# A minibinder against an N-acetyltransferase domain

The target is an N-acetyltransferase domain-containing protein from Eubacteriales. Its site spans helices bearing Ala27, Glu39, Trp43 and Lys47, strands bearing Arg69, Glu73, Asp80 and Lys117, and loops bearing Glu74, Lys119 and Phe142. All structures and binding outcomes described here come from computation, not measurement.

Target sequence: MSIKFRIATERDCDLMFKWVNDEKVRANAFRSKVIRYDEHKEWFKKKIASDTTKIFIASRNNEDIGQIRIDIEERIGTIDYSIAKCYRGKGYGVELLTGITRLIKEYKIPVVKLVGKVKYANTASKKAFIKAGYTEERKEEFIEFSKQT

Starting binder, 94 residues: SDDLTPEERAVLARFIRDFFRDLRRALRRVLRDAPERDLEREFRRAFFRTFRKFDDKYFGKFGDLFGGYDRMYYDFLRDDLRERARRLFRRLRR

Predicted complex (target, then binder):
């Protein structure tokens, strides 16, 4: 059964909080401390209300499996995505990174280029962007993946 | 934030100092060269280009910040810098 996408709403705040504090995501962060709920709630409320941010929740078989977010500035969309721990390693990252191109058209999101920055140590995201057909550009401290839309 | 180490604070301070040095120069060019009707657009472009330049330069040092959790602090930083940039722009226009 294919992945379905829905626009995130205020009811998804706790779901996103759980995913943000997931051990894998924290291990990739500069700060090792757990995210405070009050900071997350304020941030999430702002993002949901923003015209320059789109957050989609991905589901399969009525189970929420991950999220993909685009921050829009000067017609460039910067991608942030995550897959819930129990759904990792199943190709869903590729499906999110591929599906977002369709969502841009469907929701008339005003971007001409998608960009993702990936640390060299993040092998899973590197592979997912490559498989989803993004163009790789190696920088000193990170890999930048891009795709024209 | 109070959660930053002394080393992280030093990197952030250098980032902010260098950012506003280059931004001030860019905004002065906007005021010199752009007609009044284009100032808002040219402000947004100057801010975006300057911020992206320094974000790319410092991403490795803040790269661990852009996992899902630390992207939040990046958003707060960018929004704070944009607000300060607008105040700077207004001062330069006087």
């Amino acid at each position: 059964m294919s992945i379905k996408f829905r626009i995130a709403t205020e009811r998804d705040c706790d779901l996103m909080f759980k995913w943000v504090n997931d051990e894998k995501v924290r291990a990739n962060a500069f700060r090792s401390k757990v995210i405070r709920y009050d900071e997350h709630k304020e941030w999430f409320k702002k993002k949901i209300a923003s015209d320059t941010t789109k957050i989609f929740i991905a589901s399969r078989n009525n189970e929420d499996i991950g999220q993909i977010r685009i921050d829009i500035e000067e017609r460039i969309g910067t991608i942030d995505y995550s897959i819930a721990k129990c759904y990792r390693g199943k190709g869903y990252g590729v499906e999110l990174l591929t599906g977002i191109t369709r969502l841009i058209k469907e929701y008339k999101i005003p971007v001409v280029k998608l960009v993702g920055k990936v640390k060299y140590a993040n092998t899973a995201s590197k592979k997912a962007f490559i498989k989803a057909g993004y163009t790789e550009e190696r920088k000193e401290e990170f890999i930048e993946f891009s795709k024209q839309t | 934030s109070d959660d930053l180490t002394p080393e992280e604070r030093a990197v952030l301070a250098r980032f902010i100092r260098d950012f506003f040095r280059d931004l001030r120069r860019a905004l002065r060019r906007v005021l010199r060269d752009a007609p009044e009707r284009d100032l808002e657009r040219e402000f947004r472009r100057a801010f975006f280009r300057t911020f992206r330049k320094f974000d790319d330069k410092y991403f490795g040092k803040f790269g661990d910040l852009f996992g899902g959790y630390d992207r939040m602090y990046y958003d707060f930083l960018r929004d704070d810098l944009r607000e300060r940039a607008r105040r700077l722009f207004r001062r330069l226009r006087r």

The binder approaches mainly through its second and third helices and the loop between them. Each mutant is built from, and compared with, the best design so far, called the incumbent.

## E8D and Y69V

This pair is predicted to strengthen binding. Position 8, in helix 1, has no lasting target contact with either acid. In the loop, binder Tyr69 lies against target Arg31, whereas Val69 meets target Glu23, Lys24 and Ala27. Binder Arg71 also gains a salt bridge to target Asp71. The smaller valine may seat the loop better, though neither edit is tested alone. Both are carried forward.

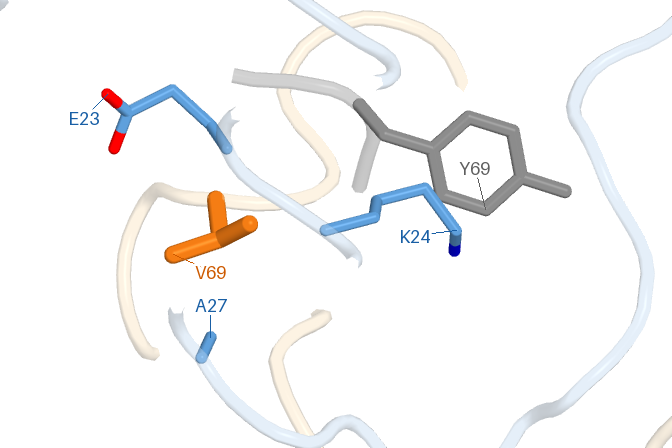
Y69V near target Glu23, Lys24 and Ala27, with the old binder overlaid on the new pose, the old side chain gray, the new one orange and target residues blue. Each close-up shows one of several predicted models, with close polar atoms joined by dashes; the text follows the consensus of the predictions, so the two can differ.

## D3Y and D79T

The mutant is predicted to bind much more weakly. Near the binder's N-terminus, Tyr3 still touches target Lys33 but cannot form the aspartate's salt bridge. In helix 3, Thr79 loses a glancing contact with target Lys47, and binder Arg71 parts from target Asp71. Removing acids near lysines plausibly costs electrostatic attraction. The incumbent stays.

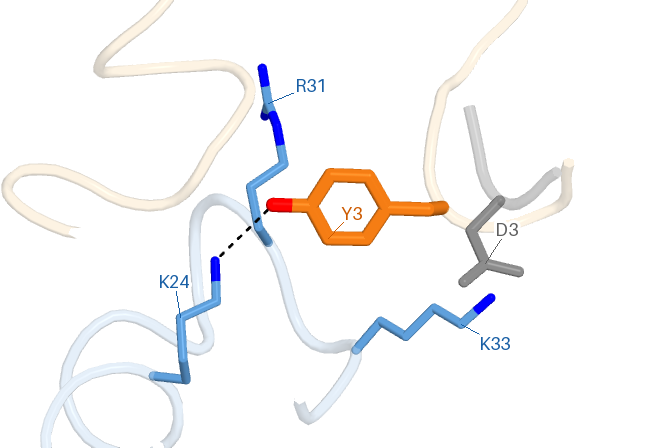
D3Y with target Lys24, Arg31 and Lys33.

## K57G

Binding is predicted to strengthen greatly. Neither lysine nor glycine at this helix 2 position holds a target contact, but the binder shifts. Its Asp56 gains a salt bridge to target Lys139, and its Gly60 a backbone hydrogen bond to target Lys119. Binder Val69, Asp70 and Arg71 lose their links to target Glu23, Lys24 and Asp71, respectively. Glycine may let the end of the helix adjust, or removing a positive charge may ease the approach to the target's lysines. This mutant becomes the incumbent.

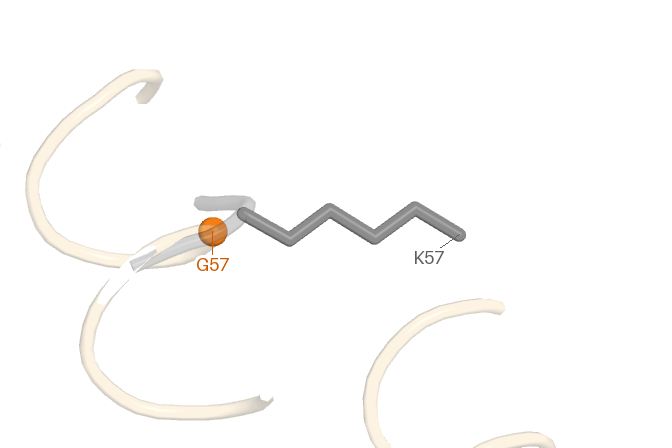
K57G, with no target residue near enough to be drawn.

## L65Y

Predicted binding is essentially unchanged. In the binder's loop, Leu65 has no persistent partner, while Tyr65 reaches target Phe30. An added aromatic contact need not bring a net gain, and the edit is not kept.

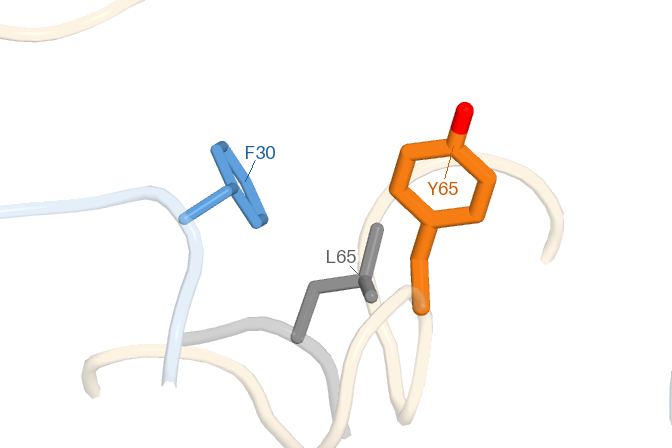
L65Y beside target Phe30.

## F59W and G60L

Together these edits are predicted to weaken binding sharply. Binder Phe59, late in helix 2, rests against target Lys117, Val118, Lys119 and Phe142; tryptophan retains only Lys117 and Phe142. Leu60 reaches target Glu140 and Glu141 but lacks the glycine's backbone hydrogen bond to Lys119. The binder moves, and its Arg71 loses a salt bridge to target Asp80. Added bulk probably disrupts a close fit, and the incumbent stands.

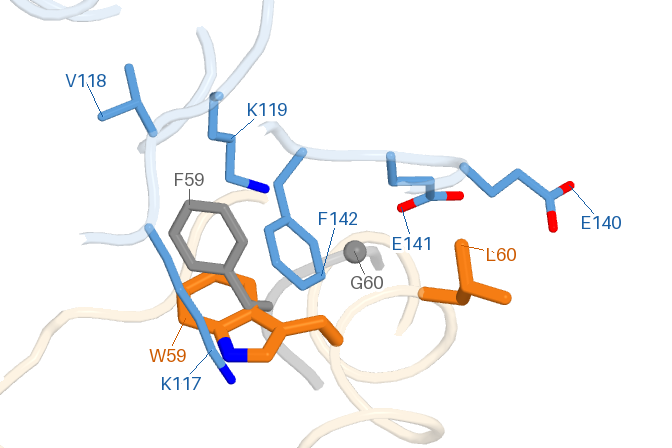
F59W and G60L among target Lys117, Val118, Lys119, Glu140, Glu141 and Phe142.

## D75T

This edit alone is predicted to weaken binding greatly. From helix 3, binder Asp75 hydrogen-bonds to target Trp43 and forms salt bridges with target Lys47 and Arg69. Threonine keeps the hydrogen bond but loses the bridges, and binder Met72 leaves target Glu39. New charge pairs nearby, including binder Asp79 with target Lys47, do not compensate. The position appears to need a negative charge, so Asp75 stays.

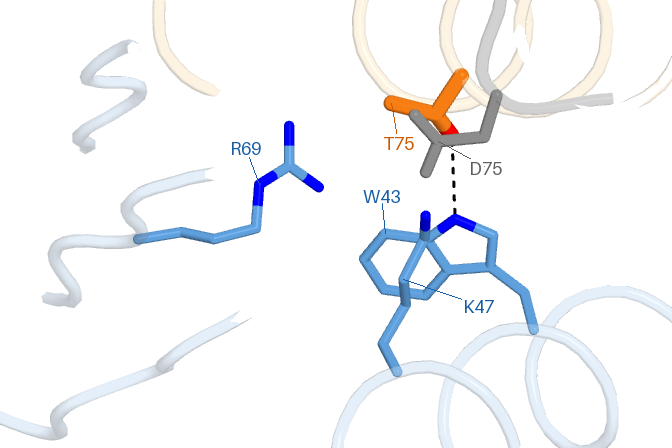
D75T with target Trp43, Lys47 and Arg69.

## R44V and L65R

The pair is predicted to bind more weakly than the incumbent. In helix 2, binder position 44 only grazes target Glu74 as either arginine or valine, while Arg65 in the loop gains contact with target Phe30. The contacts do not clearly explain the loss, and both edits are dropped.

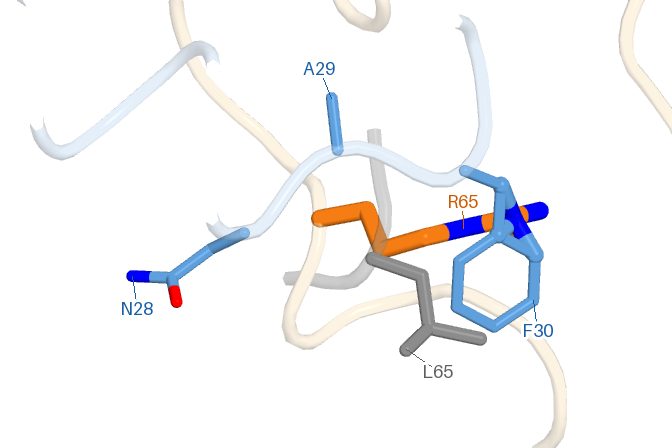
L65R near target Asn28, Ala29 and Phe30.

## Y73H and R78K

These helix 3 edits are predicted to strengthen binding. Binder Tyr73 has no stable contact in the incumbent, and His73 just brushes target Glu39. Binder Arg78 sits near the like charges of target Lys47 and Arg69, whereas Lys78 forms a salt bridge with target Glu73. Trading repulsion for attraction is a plausible cause, although the histidine's share is unknown. Both edits pass into the new incumbent.

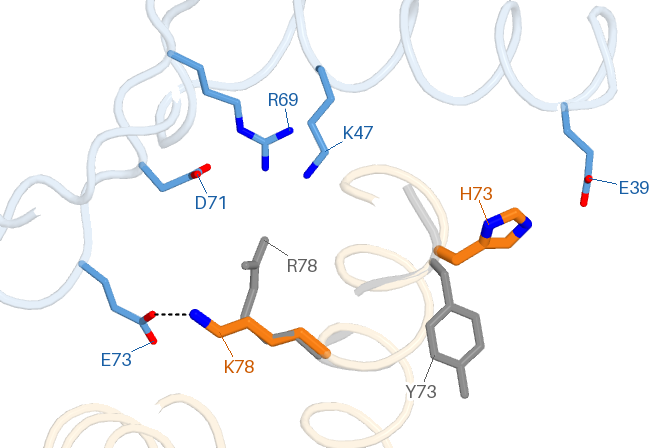
Y73H and R78K with target Glu39, Lys47, Arg69, Asp71 and Glu73.

## F66Y and Y74L

Here binding is predicted to weaken. The binder's loop residue Phe66 lies against target Arg26 and Ala27, but Tyr66 leaves them and only skims target Asn28. Binder position 74, in helix 3, has no lasting target contact before or after. New contacts elsewhere with target Phe30 and Arg31 do not offset the change. The hydroxyl may displace the ring, or Leu74 may alter the binder's own packing. Neither edit is retained.

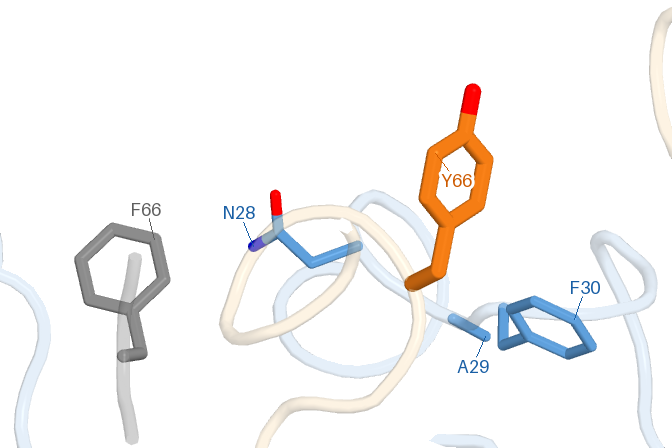
F66Y near target Asn28, Ala29 and Phe30, with the old binder overlaid on the new pose.

## F59Q and G63W

This mutant is predicted to bind far more weakly. Binder Gln59 keeps only faint contact with target Lys117 and Phe142. In the loop, Trp63 touches target Phe30, Lys119 and Phe142, but the backbone hydrogen bonds from binder positions 59 and 63 to Lys119 disappear. The pose changes, again separating binder Arg71 from target Asp80. A large ring nearby seems a poor substitute for the original fit, and the incumbent remains.

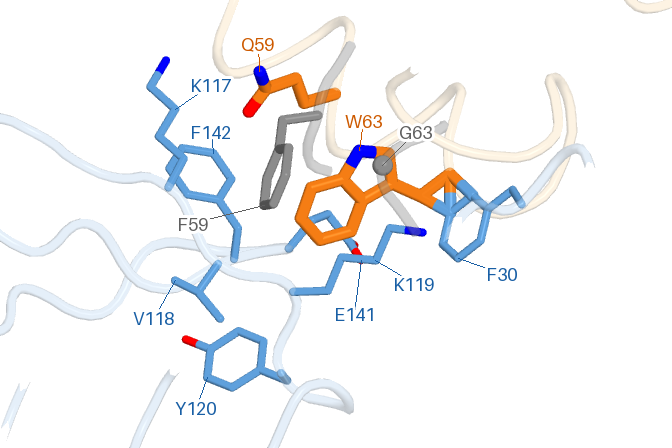
F59Q and G63W with target Phe30, Lys117, Val118, Lys119, Tyr120, Glu141 and Phe142.

## D55R

Reversing this helix 2 charge is predicted to weaken binding severely. Binder Asp55 pairs with target Lys117; Arg55 pairs instead with target Glu73 and Glu74. As the binder shifts, its Asp56 also loses Lys117, and its Phe48 leaves target Glu73 and Ile76. The new salt bridges apparently come at the expense of a better arrangement. Asp55 is retained.

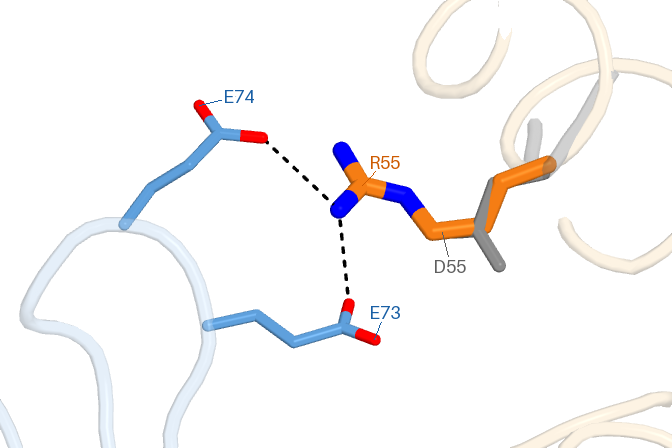
D55R with target Glu73 and Glu74, the old binder overlaid on the new pose.

## D64E and F76Y

These edits leave predicted binding about the same. In the loop, Glu64 gives up the aspartate's contact with target Ala27, and binder Phe59 loses its backbone hydrogen bond to target Lys119. In helix 3, Tyr76 lies against target Trp43 as the phenylalanine does, suggesting that either ring serves. The incumbent is kept.

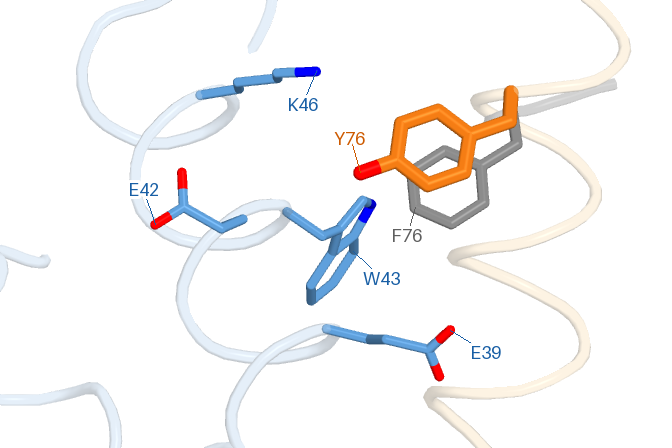
F76Y with target Glu39, Glu42, Trp43 and Lys46.

## F66W

The mutant is predicted to bind about as tightly as the incumbent. Binder Trp66 preserves the contacts with target Arg26 and Ala27 and adds a backbone hydrogen bond to target Asn122. Unlike the earlier tyrosine, this ring stays in place, so size alone seems no obstacle. With no clear gain, Phe66 remains.

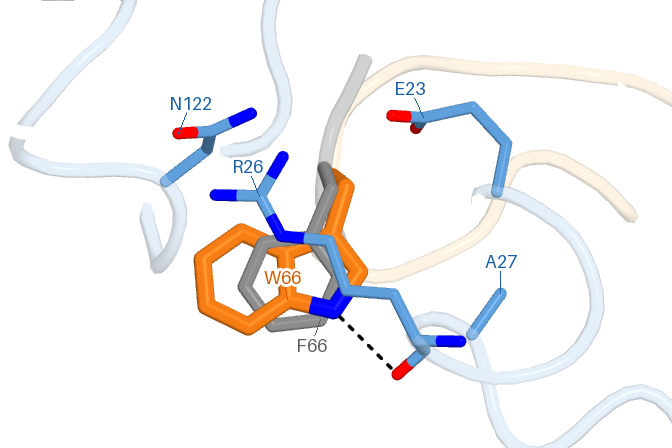
F66W with target Glu23, Arg26, Ala27 and Asn122.

## F59W and R82H

Binding is predicted to be much weaker with this pair. Binder Trp59 touches only target Lys117, giving up Val118, Lys119 and Phe142. In helix 3, His82 loses the arginine's salt bridge to target Glu73. Either loss could matter, and neither edit is kept. Every replacement of Phe59 has accompanied a large predicted decline, though always alongside another edit.

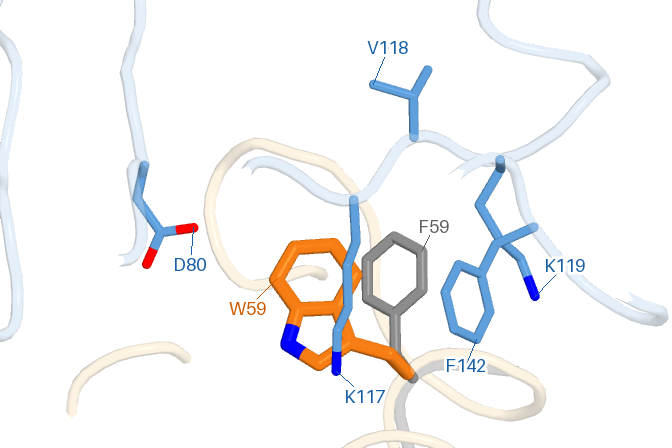
F59W with target Asp80, Lys117, Val118, Lys119 and Phe142.

## R71E and M72N

These neighboring helix 3 edits are predicted to weaken binding substantially. Binder Arg71 forms a salt bridge with target Asp80, whereas Glu71 puts a like charge beside it. Asn72 keeps the methionine's contact with target Trp43 but not with Glu39. The binder shifts, drawing its Phe59 off target Val118 and Lys119. Charge repulsion is a likely contributor, and the incumbent holds.

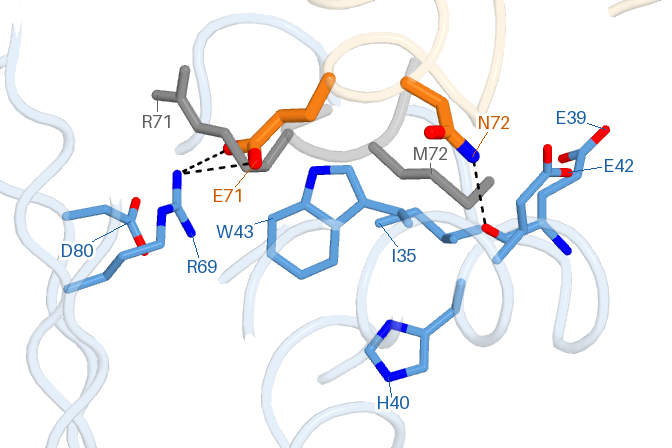
R71E and M72N with target Ile35, Glu39, His40, Glu42, Trp43, Arg69 and Asp80.

## F48K

The edit is predicted to weaken binding by a wide margin. From helix 2, binder Phe48 covers target Glu73, Glu74 and Ile76. Lysine gains a salt bridge to Glu74 but loses Ile76. Binder Arg82 also loses its bridge to target Glu73, and binder Phe59 its hydrogen bond to target Lys119. Despite the nearby acids, a broad nonpolar ring seems to suit this spot better than a positive charge. Phe48 stays.

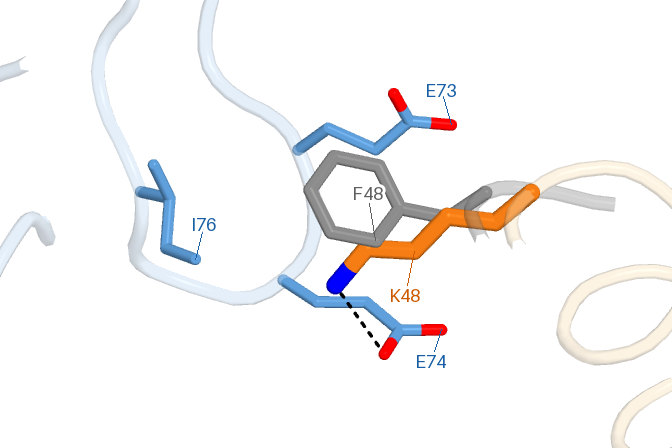
F48K with target Glu73, Glu74 and Ile76.

## The resulting design

The best design carries E8D, K57G, Y69V, Y73H and R78K. It is predicted to bind far more tightly than the starting binder, and its interface is modelled with confidence.

Final sequence: SDDLTPEDRAVLARFIRDFFRDLRRALRRVLRDAPERDLEREFRRAFFRTFRKFDDGYFGKFGDLFGGVDRMHYDFLKDDLRERARRLFRRLRR

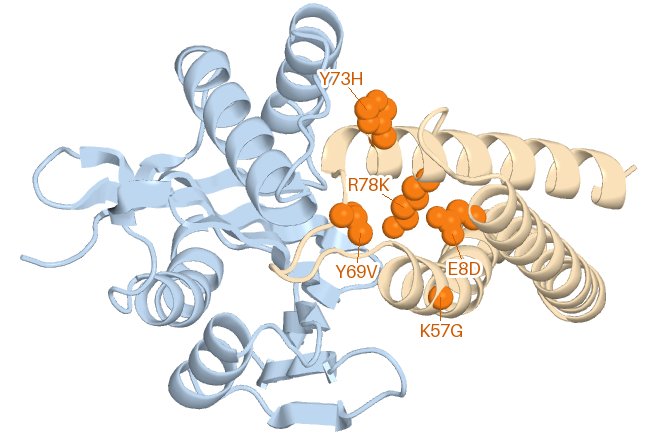
The final complex, with the target pale blue, the binder pale orange and side chains that differ from the start as orange spheres.

## What the target asks of a binder

Single edits give the clearest guidance. The predictions favor an acid at binder position 55 for target Lys117, another at 75 for target Lys47 and Arg69, and phenylalanine at 48 over target Ile76. They also favor glycine over lysine at 57, although it makes no direct contact.

Paired edits suggest keeping binder Phe59 against target Lys117 through Lys119 and Phe142, with glycines at 60 and 63 allowing backbone bonds to Lys119. They also support binder Arg71 facing target Asp80, Lys78 and Arg82 facing target Glu73, and valine at 69. Near target Trp43, binder Met72 and an aromatic residue at 76 supply nonpolar contact, while either phenylalanine or tryptophan at 66 fits target Arg26 and Ala27.

The predictions disfavor reversing or removing the matched charges, crowding the region around target Lys119, and exchanging established packing for a new salt bridge. Added contact with target Phe30 brings no predicted gain in any mutant that makes it.